The target is a DUF2703 domain-containing protein from a Synergistaceae bacterium.

Target sequence: MKDIIIRHYLFDQIQCEPTHQTGSTLKKLCAQMAPKLAKLDIRLVFQEAVMETPNADNIRMMNRVTFSCPEEGLPERDLDEILGLQVTYEPCRTCSDKAGFPVSCRTVMVEDQGYQALPSGLIADAMLRFSFTVLSGGQTCDSHSCGGCCEGCHGSR

Starting minibinder: KKKKKKKEDKKFYKRLFREFLKMPKSPDTKELAEILYAEVLSQEFDPEDLKELKALMKKVMKKL

A model of the two together, with the target as the first chain:
């Protein structure tokens, strides 16, 4: 059984709507997909990474969603990195009001639209892509391991 | 019912099925596509939206 650790970064002190919605969606998807992934020897482990004191260095970590698999030597990767998406930080009045100081909300860009509360399909995309990497033995495609992570290679794998 | 939010979600699930069309054929890719399809069925999509997603899924499973 290989653990996929899914982390959602948040502050206890700043419970704003986009962060709350992302967390709710994550928990729901984890519960729905866990039995199916367990048949593939994958256990989903959802963790809230609660940060206590917001500051200029860590405020941009708010609402990050990351995936890792220690058993496969796969270090923590952001959802946006997995999906090849750009991230911007937009002034966020509702989160700033809750925080009591100016806060920029992490915004994942898909084409011309920005999403602060991550849609379920976007999270599912990252989850399934990361699961595929785990099922491929944690290997990346390179010339030494043709057929290891590229199932379409004409190697003997 | 939250039809407007589900139409937004439909967009992302369509994008995901299209990514599977680009992936190499493999047993792992097929299993994950089946998991995705089961997830889509567990969502409360309108029949019109579900028909569209099923058509994409059929194309994916044919390739894989």
């Amino acid at each position: 059984m290989k653990d996929i650790i899914i982390r959602h970064y948040l502050f206890d002190q700043i419970q704003c709507e986009p962060t709350h919605q992302t967390g709710s969606t994550l928990k729901k998807l984890c519960a729905q997909m866990a039995p199916k992934l367990a048949k593939l020897d994958i256990r989903l482990v959802f963790q809230e990474a609660v940060m206590e004191t917001p500051n200029a260095d860590n405020i941009r970590m708010m609402n990050r969603v990351t995936f890792s698999c220690p058993e496969e030597g796969l270090p923590e990767r952001d959802l946006d990195e997995i999906l090849g998406l750009q991230v911007t930080y937009e002034p966020c009045r509702t989160c700033s009001d809750k925080a009591g100081f100016p806060v920029s909300c992490r915004t994942v860009m898909v084409e011309d639209q920005g999403y602060q509360a991550l849609p379920s399909g976007l999270i599912a995309d990252a989850m399934l892509r990361f699961s595929f990497t785990v099922l491929s033995g944690g290997q990346t495609c390179d010339s030494h391991s043709c057929g290891g992570c590229c199932e379409g290679c004409h190697g003997s794998r | 019912k939250k039809k407007k939010k589900k139409k937004e979600d439909k967009k992302f699930y369509k994008r995901l099925f299209r990514e599977f069309l680009k992936m190499p054929k493999s047993p792992d890719t097929k299993e994950l596509a089946e998991i995705l399809y089961a997830e889509v069925l567990s969502q409360e999509f309108d029949p019109e939206d579900l028909k569209e997603l099923k058509a994409l899924m059929k194309k994916v499973m044919k390739k894989l």

All the structures and binding changes here come from a computational model assessing predicted interfaces, and none is measured.

## Variant 1: T29->L

T29, in the binder's second helix, only grazes the target's F132. In the T29->L variant, the binder's predicted hold on the target is much stronger, and this becomes the running best.

L29 now rests against F132, and the binder's L32 gains a contact with the target's L128. Threonine is short and partly polar, whereas leucine reaches farther and suits an aromatic neighbor. The swap probably fills out a hydrophobic patch along this target helix.

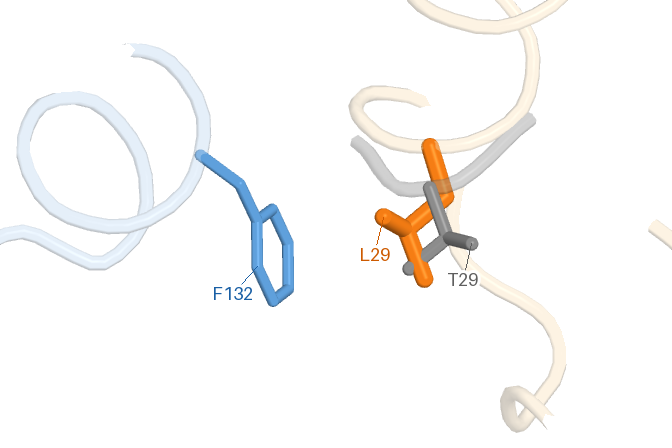
T29->L beside the target's F132, with the old side chain in gray, the new one in orange and target residues in blue. The close-ups each come from a single predicted structure, whose polar contacts are dashed; the text counts only contacts that most of the models share.

## Variant 2: Q43->S

The binder's Q43, farther along the second helix, makes marginal contact with the target's S120. Predicted binding under Q43->S is impaired, so glutamine stays.

S43 has no lasting contact with the target. Both side chains can form hydrogen bonds, but serine is probably too short to bring its polar group within reach of S120.

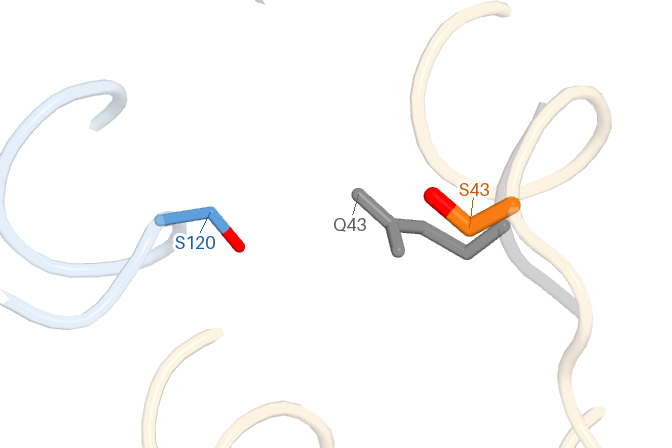
Q43->S and the target's S120.

## Variant 3: L32->M

L32, in the binder's second helix, sits against the target's L128, F132 and L135. L32->M is worth a look, because it greatly impairs predicted binding. Leucine is kept.

The model cannot place this variant on the target with confidence, so there are no new contacts to read. Methionine is also hydrophobic, but it is unbranched and more flexible. The likely lesson is that this patch needs leucine's shape as well as its greasiness.

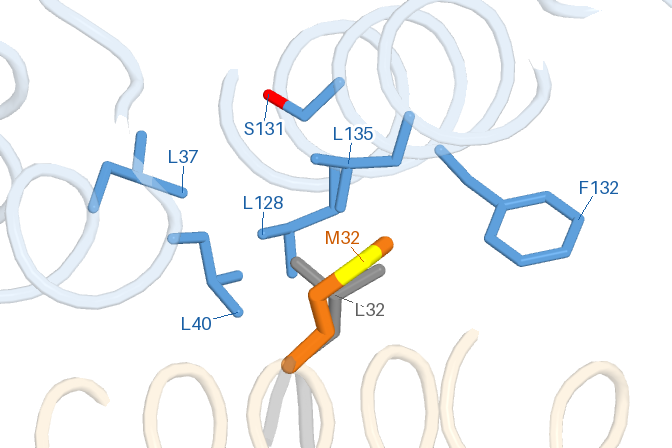
L32->M among target residues including L128, F132 and L135.

## Variant 4: D9->K

D9, in the binder's first helix, lies at the edge of contact with the target's P119, S120 and G121. Here D9->K sharply lowers predicted binding, and the swap is dropped.

No reliable bound arrangement emerges. S120 and G121 begin a target helix, where exposed backbone NH groups tend to welcome a negative side chain. Putting a positive lysine there plausibly spoils the match.

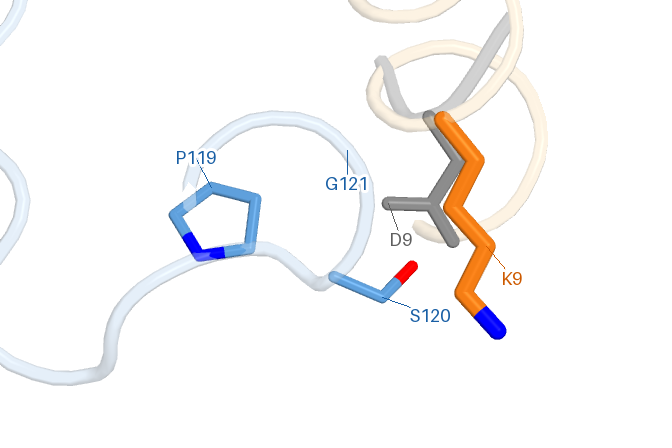
D9->K near the target's P119, S120 and G121, with the variant laid onto the earlier design's pose.

## Variant 5: E39->Y

E39, in the binder's second helix, lies against the target's L29 and M33. The E39->Y variant's affinity is estimated to be lower than that of the running best, which keeps E39.

Y39 touches the same residues and adds the target's Q32, while the binder's I35 picks up the target's L40. The added contacts do not explain the loss. The ring may be too bulky here, or the negative charge may be useful.

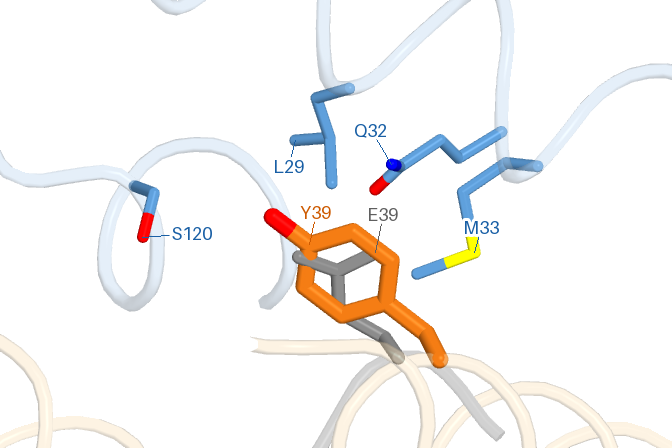
E39->Y with the target's L29, Q32, M33 and S120.

## Variant 6: M57->K

M57 belongs to the binder's third helix and has no persistent contact with the target. In the M57->K variant, the binder's predicted hold is much weaker, so methionine remains.

K57 does not engage the target either, and the contacts offer no explanation. One possibility is that methionine supports the binder's own fold in a way that a charged lysine cannot.

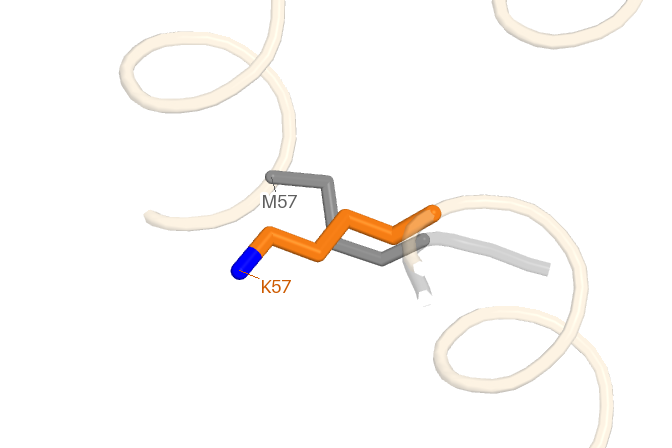
M57->K, with no target residue close enough to be drawn.

## Variant 7: F12->L/E39->D

F12, in the binder's first helix, nestles against the target's V110, Y115, P119, G121 and L122, while the binder's E39 meets the target's L29 and M33. Modelled binding under F12->L/E39->D is improved, and both swaps enter the running best.

L12 keeps the old contacts except Y115, and D39 retains only M33. Elsewhere on the binder, D9 gains a hydrogen bond to the backbone of the target's G121, Y13 settles against the target's S120, and Q43 hydrogen-bonds to that same serine. Smaller side chains may let the binder seat more closely, although neither swap can be credited separately.

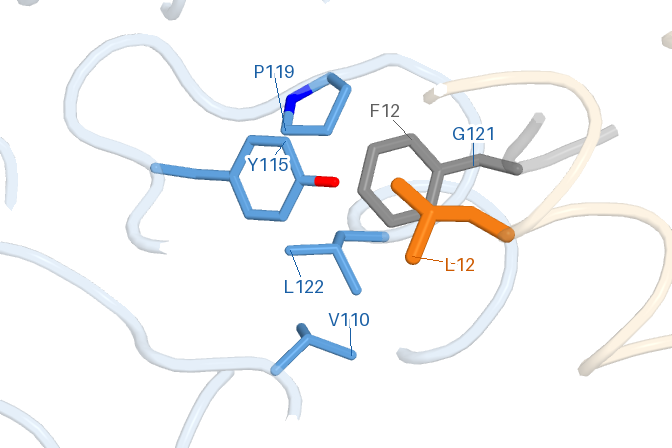
The F12->L swap with the target's V110, Y115, P119, G121 and L122.

## Variant 8: L32->M

The binder's L32 still contacts the target's L128, F132 and L135, now in a design carrying L12 and D39. In this setting L32->M deserves attention because it severely impairs predicted binding. The running best keeps leucine.

Again the model finds no convincing placement. The same result in both backgrounds strengthens the inference that this patch prefers leucine's branched shape.

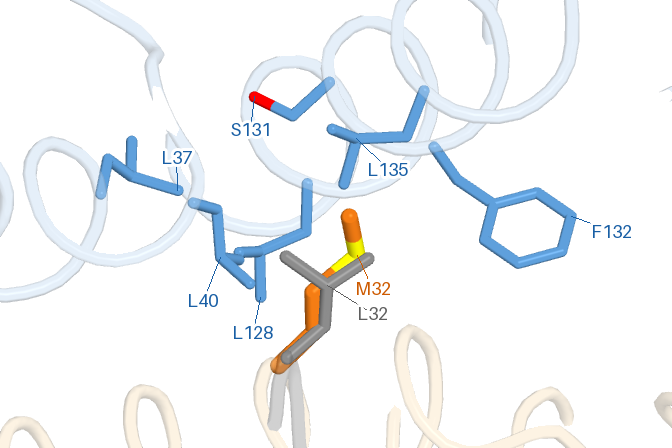
L32->M in the updated binder, with target residues including L128, F132 and L135.

## Variant 9: L12->W

The binder's L12 fits against the target's V110, P119, G121 and L122. Here L12->W lowers computed binding by a large margin and is discarded.

The variant has no dependable docked structure. Leucine and phenylalanine can both be accommodated at this position, so tryptophan's larger double ring probably exceeds the available room.

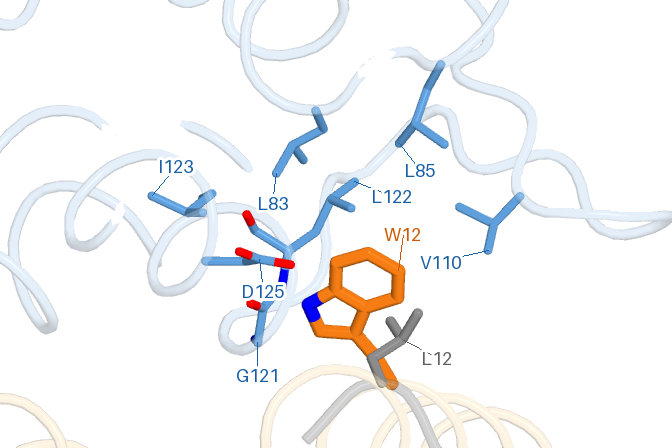
L12->W among target residues including L85, V110, G121 and L122.

## Variant 10: E19->L/P27->I

E19, in the binder's first helix, brushes the target's R129. The binder's P27, at the start of the second helix, makes no regular target contact. The E19->L/P27->I variant's affinity is estimated to be far below that of the running best, and neither swap is kept.

Its position on the target is uncertain. Leucine removes a negative charge near an arginine, and isoleucine replaces a proline that may help define where the helix begins. Either or both could be responsible.

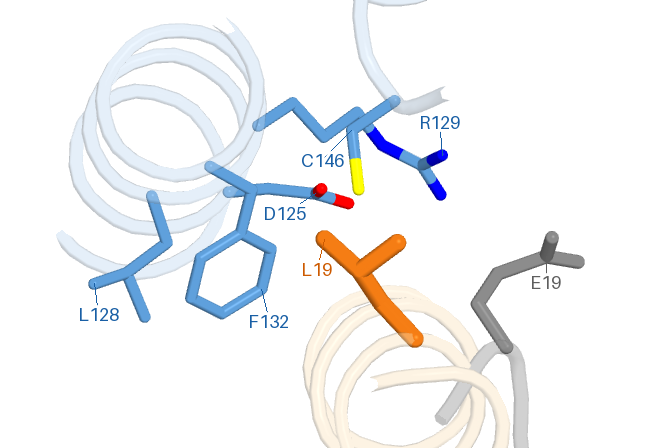
The E19->L swap near the target's D125, L128, R129, F132 and C146.

## Variant 11: D9->E

The binder's D9 now touches the target's S120 and hydrogen-bonds to the backbone of G121. In the D9->E variant, the binder's hold is predicted to be stronger, making this the new running best.

E9 hydrogen-bonds to the backbone of both S120 and G121, and lies against P119 as well as S120. Glutamate keeps the charge and adds a methylene group. That extra reach probably positions the carboxylate better at the start of the target helix, which also fits the earlier loss with lysine.

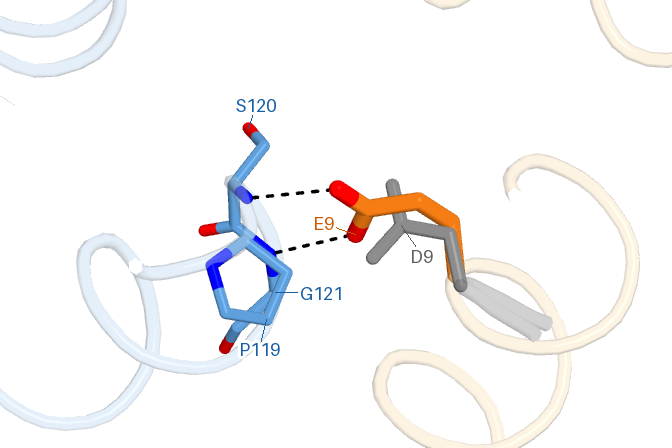
D9->E beside the target's P119, S120 and G121.

## Variant 12: E8->Q/S42->T

E8, in the binder's first helix, skims the target's Q113 and Y115. S42, in its second helix, is similarly loose against the target's K28 and Q32. Predicted binding under E8->Q/S42->T is impaired, and the pair is set aside.

Q8 forms a hydrogen bond to Q113, and T42 both touches and hydrogen-bonds to Q32. However, the binder's I35 loses the target's L128. Exposed hydrogen bonds compete with water and may not repay lost hydrophobic packing, though the effects of the two swaps cannot be separated.

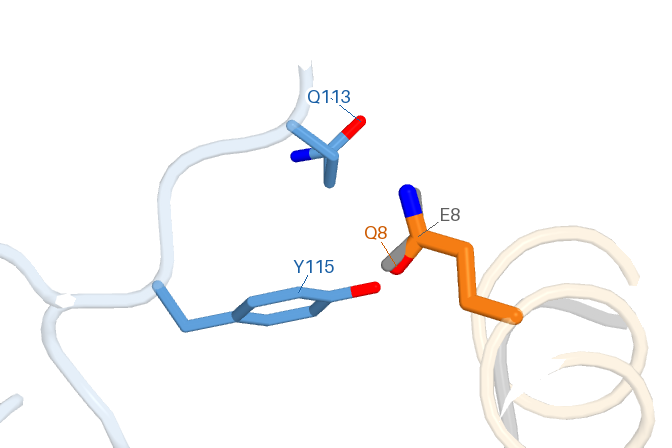
The E8->Q swap with the target's Q113 and Y115.

## Variant 13: E9->K/D28->E

The binder's E9 contacts the target's P119 and hydrogen-bonds to the backbone of S120 and G121. D28, early in the binder's second helix, rests on the target's L135. E9->K/D28->E is instructive, because it greatly impairs modelled binding. Neither swap carries forward.

The model gives no trustworthy complex. Lysine's side chain cannot accept the hydrogen bonds that glutamate does, and lysine alone at this position was already very costly. That makes K9 the likelier cause and leaves the effect of E28 unknown.

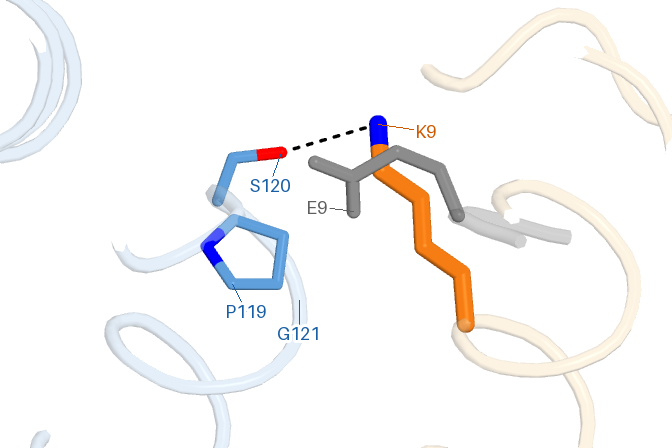
The E9->K swap near the target's P119, S120 and G121.

## Variant 14: L16->G

L16, in the binder's first helix, leans on the target's D125. Here L16->G keeps predicted binding about steady, and the running best stays as it is.

G16 hardly reaches D125, and the binder's L32 loses the target's L128. The binder's E8 gains a hydrogen bond to the target's Y115, which L12 also now touches, while the binder's R15 comes near the like-charged R129 of the target. Gains and losses may cancel, or leucine against a charged aspartate may contribute little to begin with.

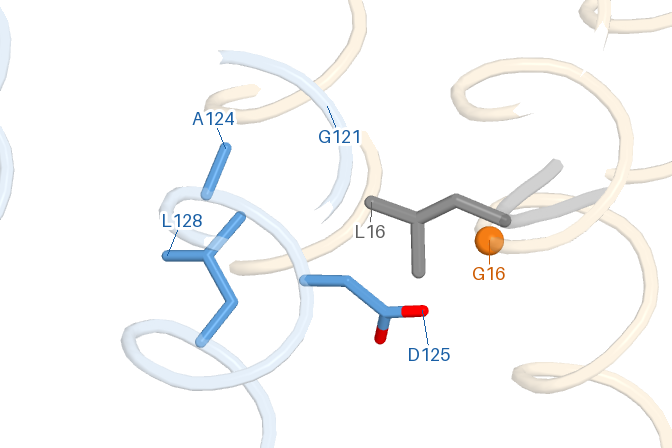
L16->G with the target's G121, A124, D125 and L128.

## Variant 15: D28->Y/E31->I

In the binder's second helix, D28 touches the target's L135 and E31 touches its L40. The D28->Y/E31->I variant's affinity is estimated to be lower than that of the running best, so both acidic residues stay.

Y28 and I31 meet the same leucines and find no new partners. The binder's R15 again approaches the target's R129. That repulsion may contribute, but it also appeared with L16->G without a net loss, so the cause remains unclear.

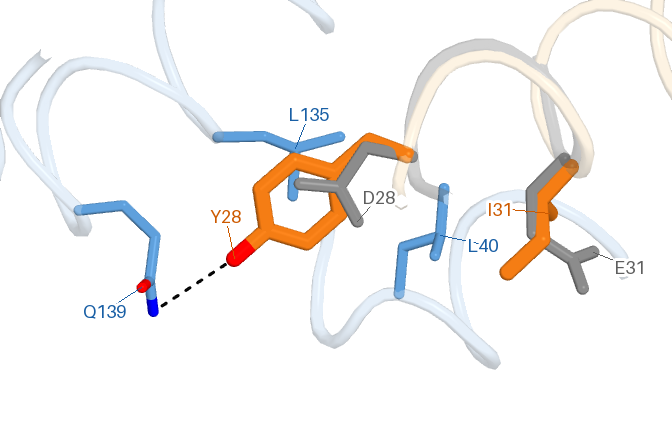
D28->Y/E31->I with the target's L40, L135 and Q139.

## Variant 16: Y13->F/S42->A

Y13, in the binder's first helix, hydrogen-bonds to the target's S120 and lies against S120 and G121. The binder's S42 has only slight contact with the target's K28 and Q32. In the Y13->F/S42->A variant, the predicted hold is much weaker, and both swaps are rejected.

Each swap removes a hydroxyl group. F13 retains only G121, and A42 has no consistent partner. The binder's Q43 also loses its hydrogen bond to S120, and its I35 loses the target's L128. The binder's E8 and L12 gain the target's Y115, and its R15 nears the target's R129. Disrupted hydrogen bonding around S120 is a plausible cause, but neither swap is tested alone.

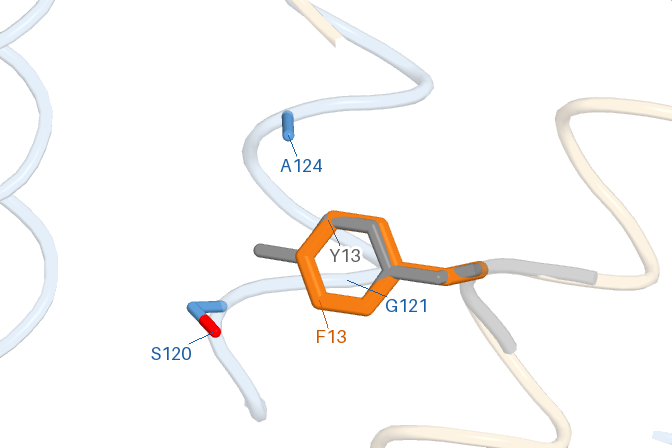
The Y13->F swap with the target's S120, G121 and A124.

## What this target wants

The best design overall is variant 11, which carries D9->E/F12->L/T29->L/E39->D. Its interface is modelled with confidence, and it is predicted to bind far better than the starting design.

Final sequence: KKKKKKKEEKKLYKRLFREFLKMPKSPDLKELAEILYADVLSQEFDPEDLKELKALMKKVMKKL

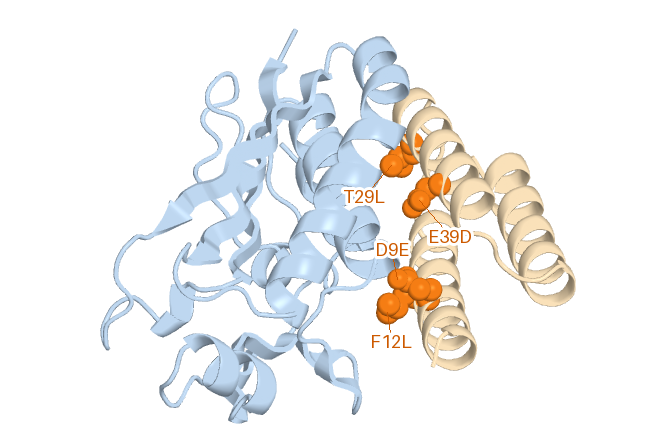
The final complex, with the target in pale blue, the binder in pale orange and the side chains that differ from the start as orange spheres.

The predictions favor a hydrophobic face on the binder's second helix. Leucines at 29 and 32 cover the target's F132, with L32 also reaching L128 and L135. The binder's I35 and L36 extend this face over the target's L128, and I35 also meets M33, K36 and L37. On the first helix, the favored design has a medium-sized hydrophobic residue, L12, against the target's V110, P119, G121 and L122.

Around the target's S120 and G121, the predictions favor polar groups with enough reach: glutamate at binder position 9 for the backbone, with Y13 and Q43 hydrogen-bonding to S120. The final model also has a salt bridge from the binder's E19 to the target's R129, and a small acidic residue at binder position 39 beside the target's M33. The side chain at binder position 16 appears to matter less.

The predictions argue against lysine at binder position 9, tryptophan at 12, methionine at 32, tyrosine at 39 and serine at 43, and against lysine at 57 even though it lies away from the interface. Making 28 and 31 hydrophobic together is also disfavored. Overall, they favor side chains whose size, shape and charge match the local surface over those that merely add contacts.